Nanobody mutations against an Acinetobacter TusA family protein

The target is a sulfurtransferase of the TusA family from Acinetobacter. The site lies mostly on its β-strands, with a few loop residues nearby, and mixes hydrophobic, polar and charged side chains. The binder is a 116-residue nanobody.

Target sequence: MENMDLGRINLQGLRCPIPILRIKRMLKNNSDLKNLEVITDHLDVVKDIYLFCQKNEYGCVDQRINDTEFLIVIKI

Starting nanobody: QLQLVESGGGLVQAGGSLRLSCTASGSTLASGWFRQGPGKEREFVAYIVTRSGSTYYADSVKGRFTISRDNAKNTLYLQMNSLKSEDTAVYYCAAIAASGPATRVWGKGTRVTVSS

Here is the predicted structure of the unmutated complex.
Amino acid sequence: MENMDLGRINLQGLRCPIPILRIKRMLKNNSDLKNLEVITDHLDVVKDIYLFCQKNEYGCVDQRINDTEFLIVIKI
Amino acid sequence: QLQLVESGGGLVQAGGSLRLSCTASGSTLASGWFRQGPGKEREFVAYIVTRSGSTYYADSVKGRFTISRDNAKNTLYLQMNSLKSEDTAVYYCAAIAASGPATRVWGKGTRVTVSS
């Protein structure tokens, strides 16, 4: 049974403002999401995601997972 | 509050294997292992996202370490194979609670010593 409240989005190679727009669209199109996994390779994108999460009162934790990539887990 | 208890550390010869466990007092969104070697900063080892099962590894352990979970027991594992002296460290479990604030919680650590 597929988990309808879990989302996953790969934002590698994208820079501001595109990553935030993609996240907003995903949340708009999937109003039942409670968790979102994000992969990005730009620190500026990590910072923008934190600001977005702060503004919307979403939980937000990031982790560098290798030389180039960050995982962000968002709790909606 | 989420609590984490590590176990399974010990002394092992180089080339050997060891399995670490971390039991969580509640559900997690994500959990993983970090380590701190003598005179070094704490570093990322491996991470698993609870619901998706997605796993991530530091380059230094890829192919040798495997992270996994038993969701029924709220228990996180780290299988460490082909151990090297460089793997000597205190290993810490870390997790993000599924309920409450989205903050990282740490275990007390379990010591792993790899002898040559």

Every structure and binding effect here is computed, not measured. Numbering runs sequentially along each chain and follows no antibody scheme. Each round mutates the template, meaning the best nanobody so far, and is judged against it.

1. The starting nanobody has no reliably modelled position on the target, so its S54 has no known partner. Is binding preserved in the S54N variant? Result: Predicted binding improves, and S54N enters the template. N54 hydrogen-bonds to target E37, probably because its amide reaches farther than a serine hydroxyl and is a good donor for a carboxylate.

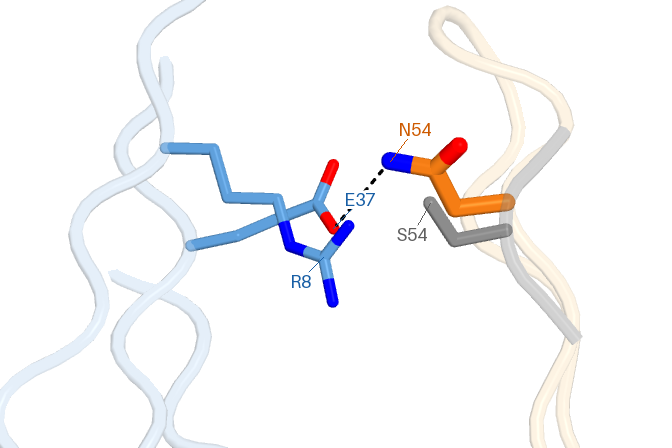
S54N beside target R8 and E37, with the old side chain gray, the new one orange and target residues blue. Throughout, dashed lines are the polar contacts of just the one model drawn; only those that persist from model to model count as bonds in the text.

2. Binder S52 also hydrogen-bonds to target E37. Does S52D undermine what the template already does well? Result: Yes, predicted binding is far worse, and S52 stays. The variant cannot be placed on the target with confidence. A likely cause is that aspartate replaces a hydrogen-bond donor with a negative charge beside an acidic residue.

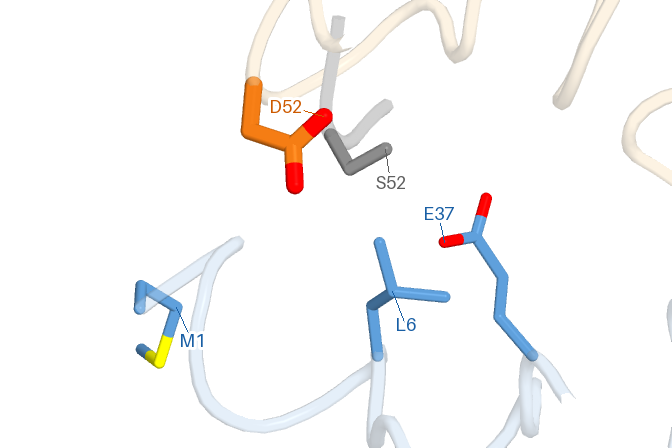
S52D with target M1, L6 and E37.

3. S52F exchanges the same serine, a partner of target E37, for an aromatic residue. Does it hurt binding? Result: Yes, binding is predicted to suffer greatly, and the template is unchanged. No dependable bound arrangement emerges. Phenylalanine cannot supply the serine's hydrogen bond, and its ring may be too bulky here.

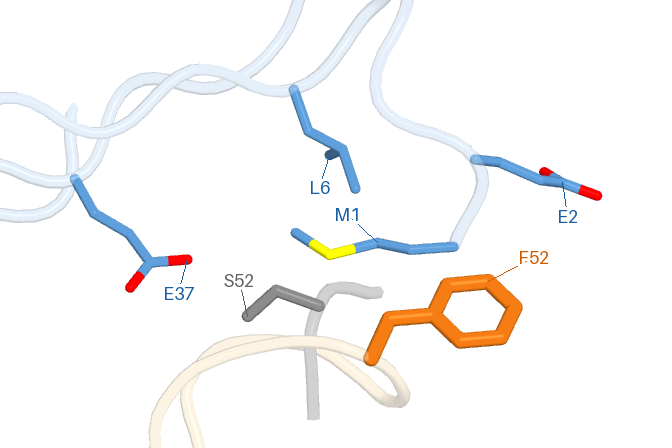
S52F laid onto the template's pose, with target M1, E2, L6 and E37.

4. Binder R104 hydrogen-bonds to target Q63 and to the backbone of target D62. How would you characterise the impact of R104P on the bound state? Result: The modelled bound state is strongly destabilised, so R104 stays. The nanobody's placement becomes uncertain. Proline can make neither side-chain bond, and its rigid ring may also distort the loop.

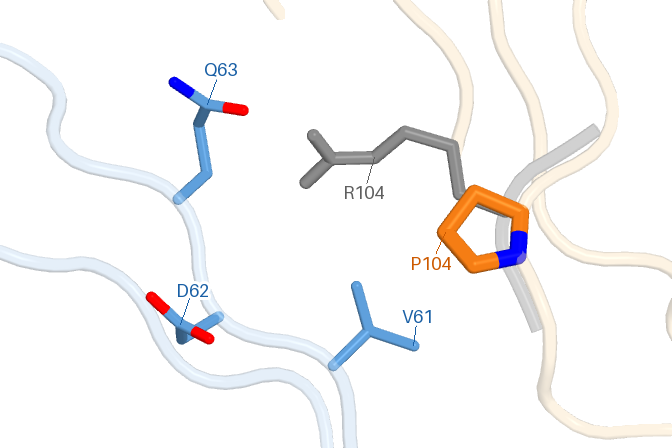
R104P laid onto the template's pose, with target V61, D62 and Q63.

5. Binder I96 rests against target V61. Is binding preserved in the I96V variant? Result: It is predicted to be preserved and improved, and I96V is carried forward. V96 still meets V61, while binder Y47 gains contact with target Q63 and binder Y56 loses its hydrogen bond to target R8. The smaller side chain may let the surfaces settle differently, though the contacts give no clear explanation.

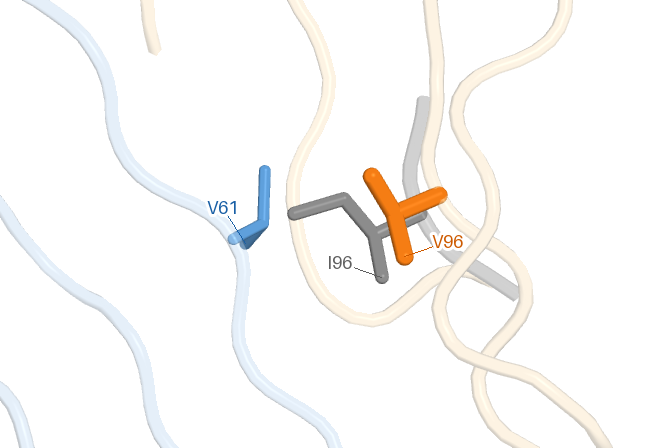
I96V with target V61.

6. R104E reverses the charge of the residue that bonds to target Q63 and the D62 backbone. Does it undermine the template's strengths? Result: No, predicted binding improves, and R104E joins the template. E104 keeps the bond to Q63 but not the one to D62, and binder Y56 regains its bond to target R8. This suggests that hydrogen bonding to Q63 matters more here than positive charge.

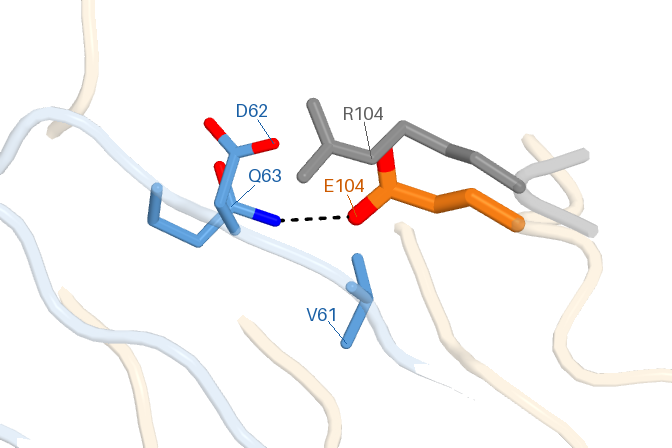
R104E with target V61, D62 and Q63.

7. Binder N54 lies against target E37 and hydrogen-bonds to it. Does N54D hurt binding? Result: Yes, predicted binding suffers severely, and N54 is retained. The variant has no trustworthy docked position. Aspartate is nearly the same shape as asparagine, so the lost donor and repulsion from E37 are the likely causes.

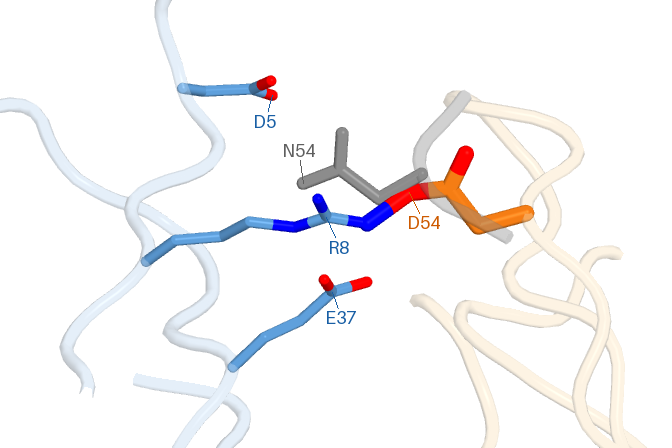
N54D with target D5, R8 and E37.

8. Binder S99 grazes target K75, binder A102 sits against target G59 and C60, and binder E104 bonds to target Q63. What does S99E+A102L+E104R do to the bound state? Result: The modelled bound state is stabilised, and all three mutations are carried forward. E99 forms a salt bridge with K75, L102 contacts target G59 and V61, and the restored R104 bonds to Q63 and the target's D62 backbone. Charge pairing and added hydrophobic contact could both help, but this round cannot divide the credit.

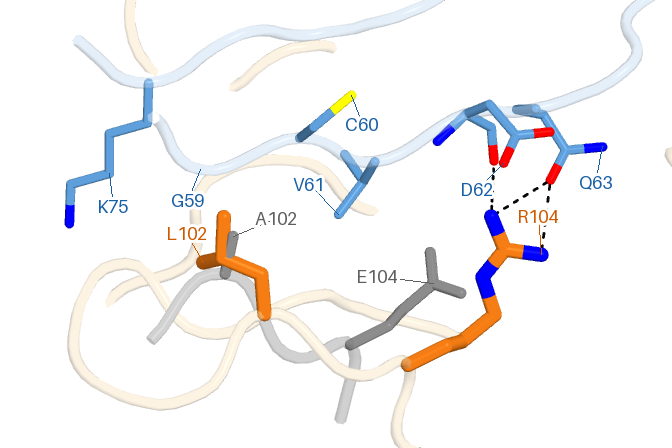
A102L+E104R with target G59, C60, V61, D62, Q63 and K75.

9. Binder L102 now covers target G59 and V61. Is binding preserved in the L102A variant? Result: No, predicted binding is reduced, and L102 stays. Alanine returns to target G59 and C60 and gives up V61. This single reversal shows that leucine contributes in its own right, probably by burying more hydrophobic surface.

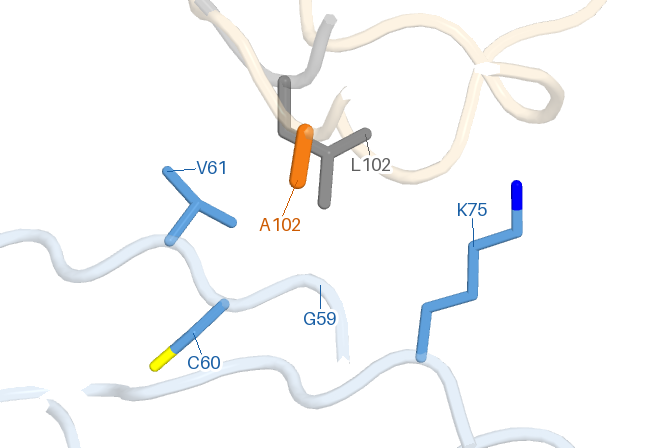
L102A with target G59, C60, V61 and K75.

10. Binder A30 makes no consistent contact with the target. Does A30L undermine what the template does well? Result: No, it builds on it in the prediction, and A30L is kept. L30 only brushes target V61 and V73. Binder L102 gains contact with target K75, but binder V96 and L102 both lose V61, and binder Y47 loses target L71. Leucine may fill space and shift the fit, although these mixed changes do not account for the gain.

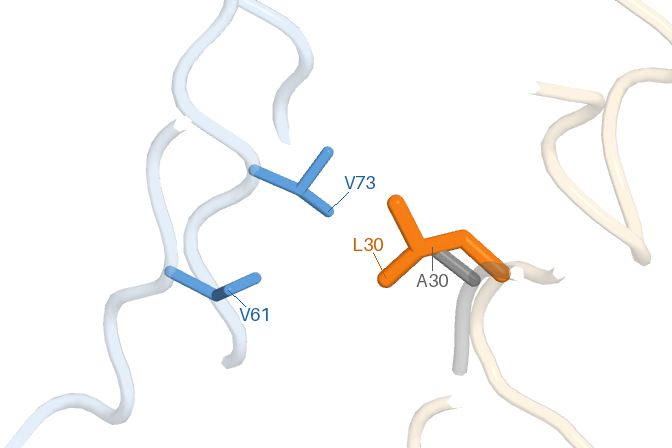
A30L with target V61 and V73.

11. Binder L29 presses against target V73. Does L29I hurt binding? Result: Yes, predicted binding suffers, and the template keeps L29. I29 makes only glancing contact with target N35 and V73, and the salt bridge from binder E99 to target K75 disappears. The two side chains are equal in size, so isoleucine's branching close to the backbone probably fits less well.

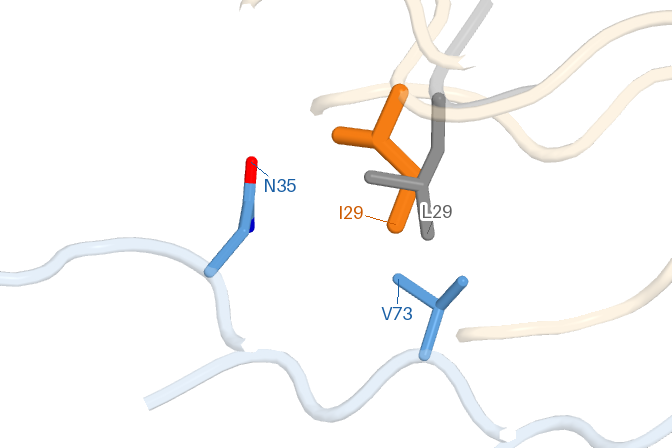
L29I with target N35 and V73.

12. Binder Y56 hydrogen-bonds to target R8 and E37 and nestles against target I39, I65 and L71. How does Y56W affect the bound state? Result: The computed bound state is greatly destabilised, so Y56 remains. W56 touches R8, I39, I65 and L71, but both hydrogen bonds are gone. Aromatic packing alone seems insufficient, with the tyrosine hydroxyl needed to engage the charged residues bordering this hydrophobic patch.

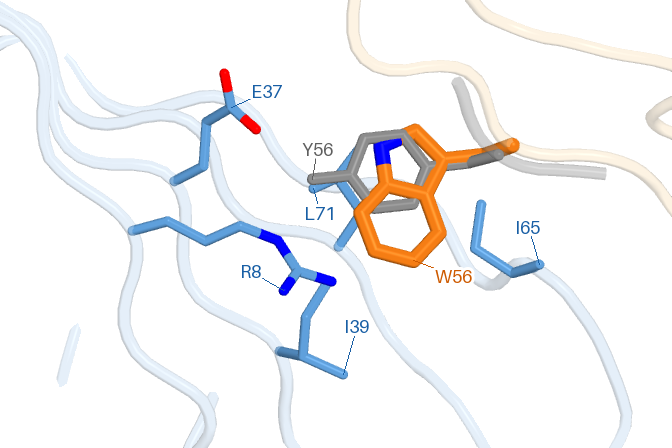
Y56W with target R8, E37, I39, I65 and L71.

13. In the current template, S52 still hydrogen-bonds to target E37. Is binding preserved when S52D is made in this background? Result: No, predicted binding is sharply reduced, and S52 stays. D52 puts its negative charge close to that of E37, and binder R51 loses its packing against target L6. This supports the repulsion suspected in round 2.

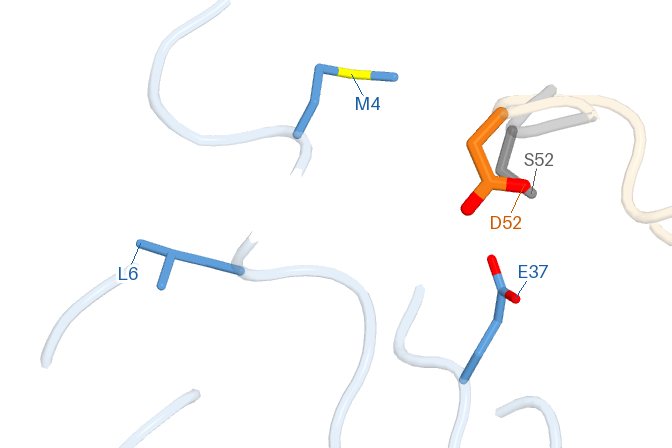
S52D with target M4, L6 and E37.

14. L29F puts an aromatic ring in place of the leucine that meets target V73. Does it undermine the template? Result: Yes, heavily, according to the prediction, and L29 is retained. F29 contacts target V73 and K75, and binder V96 regains target V61, so the contacts do not explain the loss. Taken with L29I, it suggests that this position is particular about side-chain shape.

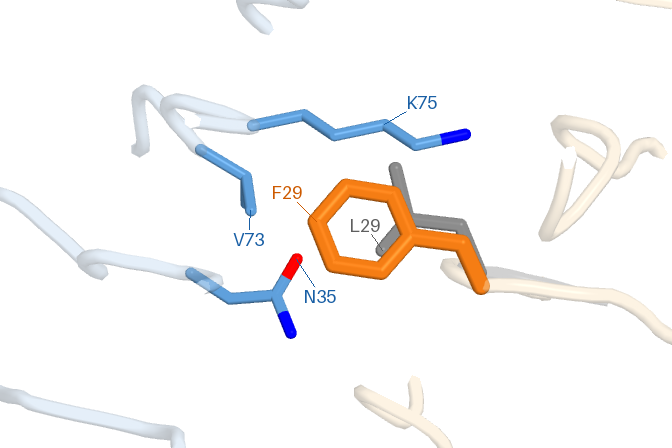
L29F with target N35, V73 and K75.

15. Binder V49 leans on target E37. Does V49K hurt binding? Result: Yes, binding is expected to be far worse, and V49 stays. The model finds no convincing placement for the variant. Lysine could in principle pair with glutamate, but a long, charged side chain probably does not fit the space that valine occupies.

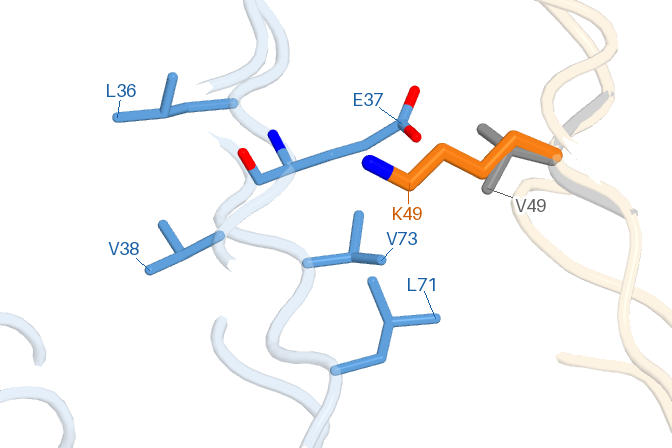
V49K laid onto the template's pose, with target L36, E37, V38, L71 and V73.

16. In this template, R104 hydrogen-bonds to target Q63. How would you describe the effect of R104F on the bound state? Result: The modelled complex is much less stable, and R104 remains. F104 merely skims target V61 and D62 and makes no bond to Q63. Arginine and glutamate both provide that bond, whereas proline and phenylalanine do not, which points to a need for a polar side chain with some reach.

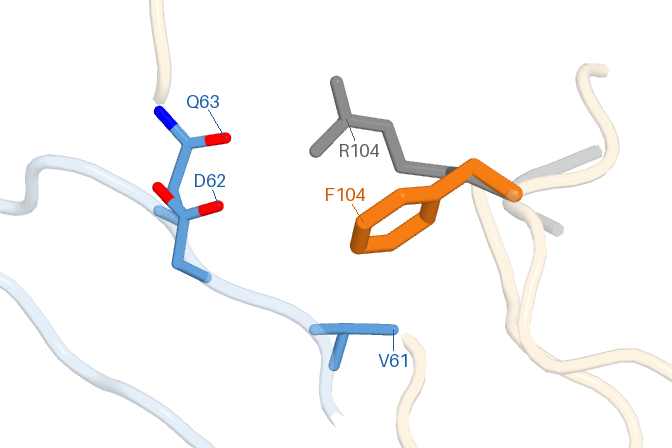
R104F with target V61, D62 and Q63.

17. S52M puts a flexible, nonpolar side chain in place of the serine bonded to target E37. Is binding preserved? Result: No, computed binding is reduced, and the template is unchanged. M52 loses the hydrogen bond and lies along target L6, G7 and R8, while binder Y56 gains packing against E37. The new contacts may partly compensate, since the loss is smaller than with aspartate or phenylalanine.

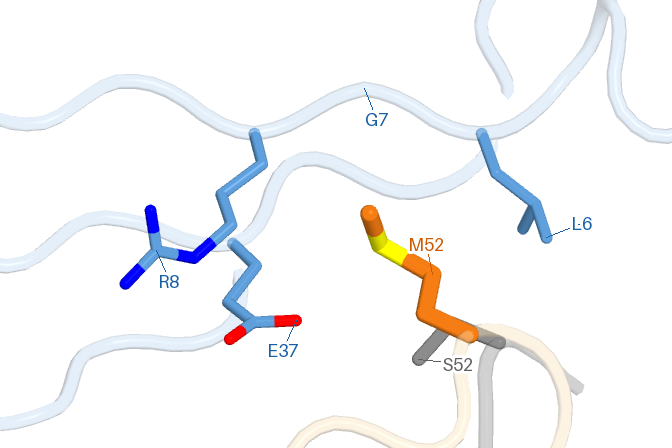
S52M with target L6, G7, R8 and E37.

18. S52K introduces a positive charge where serine bonds to target E37. Does it undermine what the template does well? Result: Yes, predicted binding falls steeply, and S52 is kept. K52 forms no salt bridge with E37 and scarcely reaches target N3. Binder R51 also loses its salt bridge with target D5 and its contact with target L6. Lysine seems too long to take over the serine's role and may displace its neighbour.

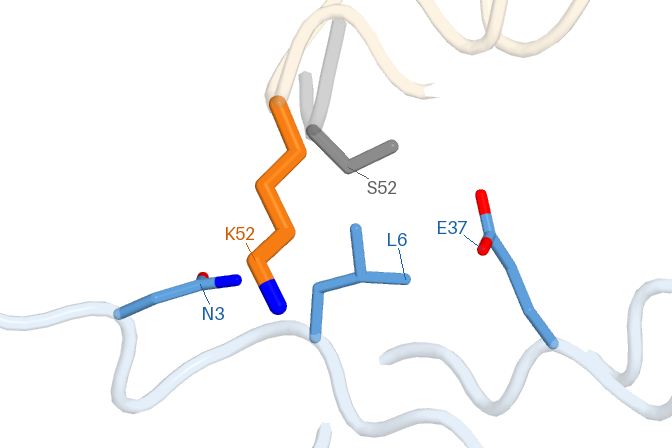
S52K with target N3, L6 and E37.

19. Binder Y47 lies against target Q63. Does Y47Q hurt binding? Result: Yes, predicted binding suffers badly, and Y47 stays. Q47 still contacts Q63, so the contacts leave the drop unexplained. The broad, rigid ring may offer a better packing surface or support nearby binder residues.

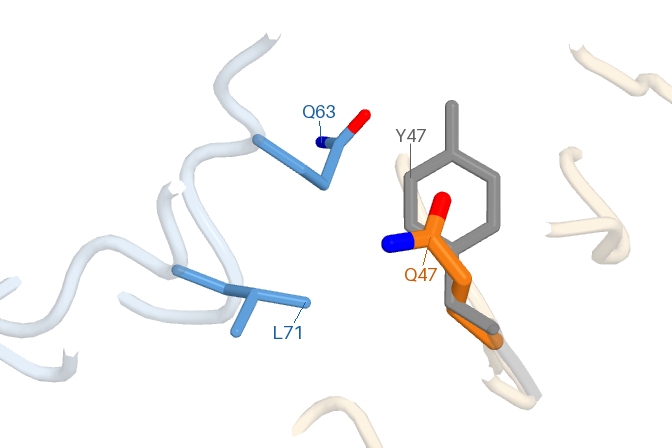
Y47Q with target Q63 and L71.

The best design overall is the template from round 10, which differs from the start by A30L+S54N+I96V+S99E+A102L, with position 104 back at its original arginine. It is predicted to bind far better than the start, and its interface is modelled with confidence.

Final nanobody: QLQLVESGGGLVQAGGSLRLSCTASGSTLLSGWFRQGPGKEREFVAYIVTRSGNTYYADSVKGRFTISRDNAKNTLYLQMNSLKSEDTAVYYCAAVAAEGPLTRVWGKGTRVTVSS

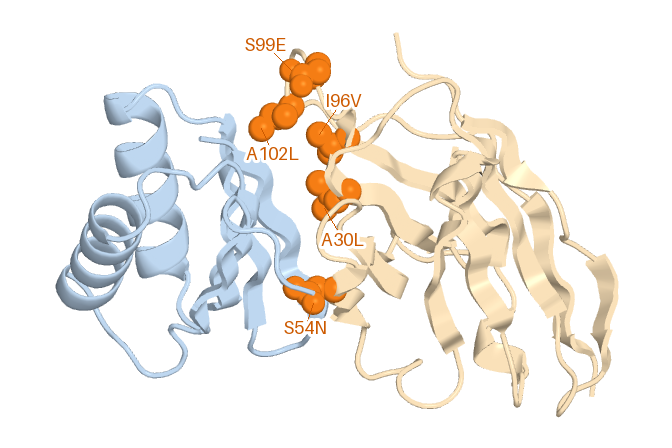
The whole final complex, with the target pale blue, the binder pale orange and the side chains that differ from the start as orange spheres.

Against this target, the predictions favor neutral hydrogen-bond donors around target E37: a small serine at binder position 52, asparagine at 54 and tyrosine at 56, with a compact valine at 49. The tyrosine also bonds to target R8 and covers target I39, I65 and L71. At target Q63, they favor the ring of binder Y47 and a hydrogen-bonding side chain at binder position 104, where either charge can serve.

Leucine is preferred at binder position 29, against target V73, at 102, against target G59, C60 and K75, and at 30, where its role is less clear. The modelled interface also pairs binder R51 with target D5 and binder E99 with target K75, and draws on binder F34, F44, D59 and the A98 backbone, though none of these is tested alone.

The predictions argue against acidic residues at binder positions 52 and 54, lysine at 49 or 52 despite the nearby negative charge, and large nonpolar residues at 52. They also disfavor isoleucine or phenylalanine at 29, glutamine at 47, tryptophan at 56, and proline or phenylalanine at 104. Overall, they favor side chains that fit closely and keep the hydrogen bonds to target E37 and Q63.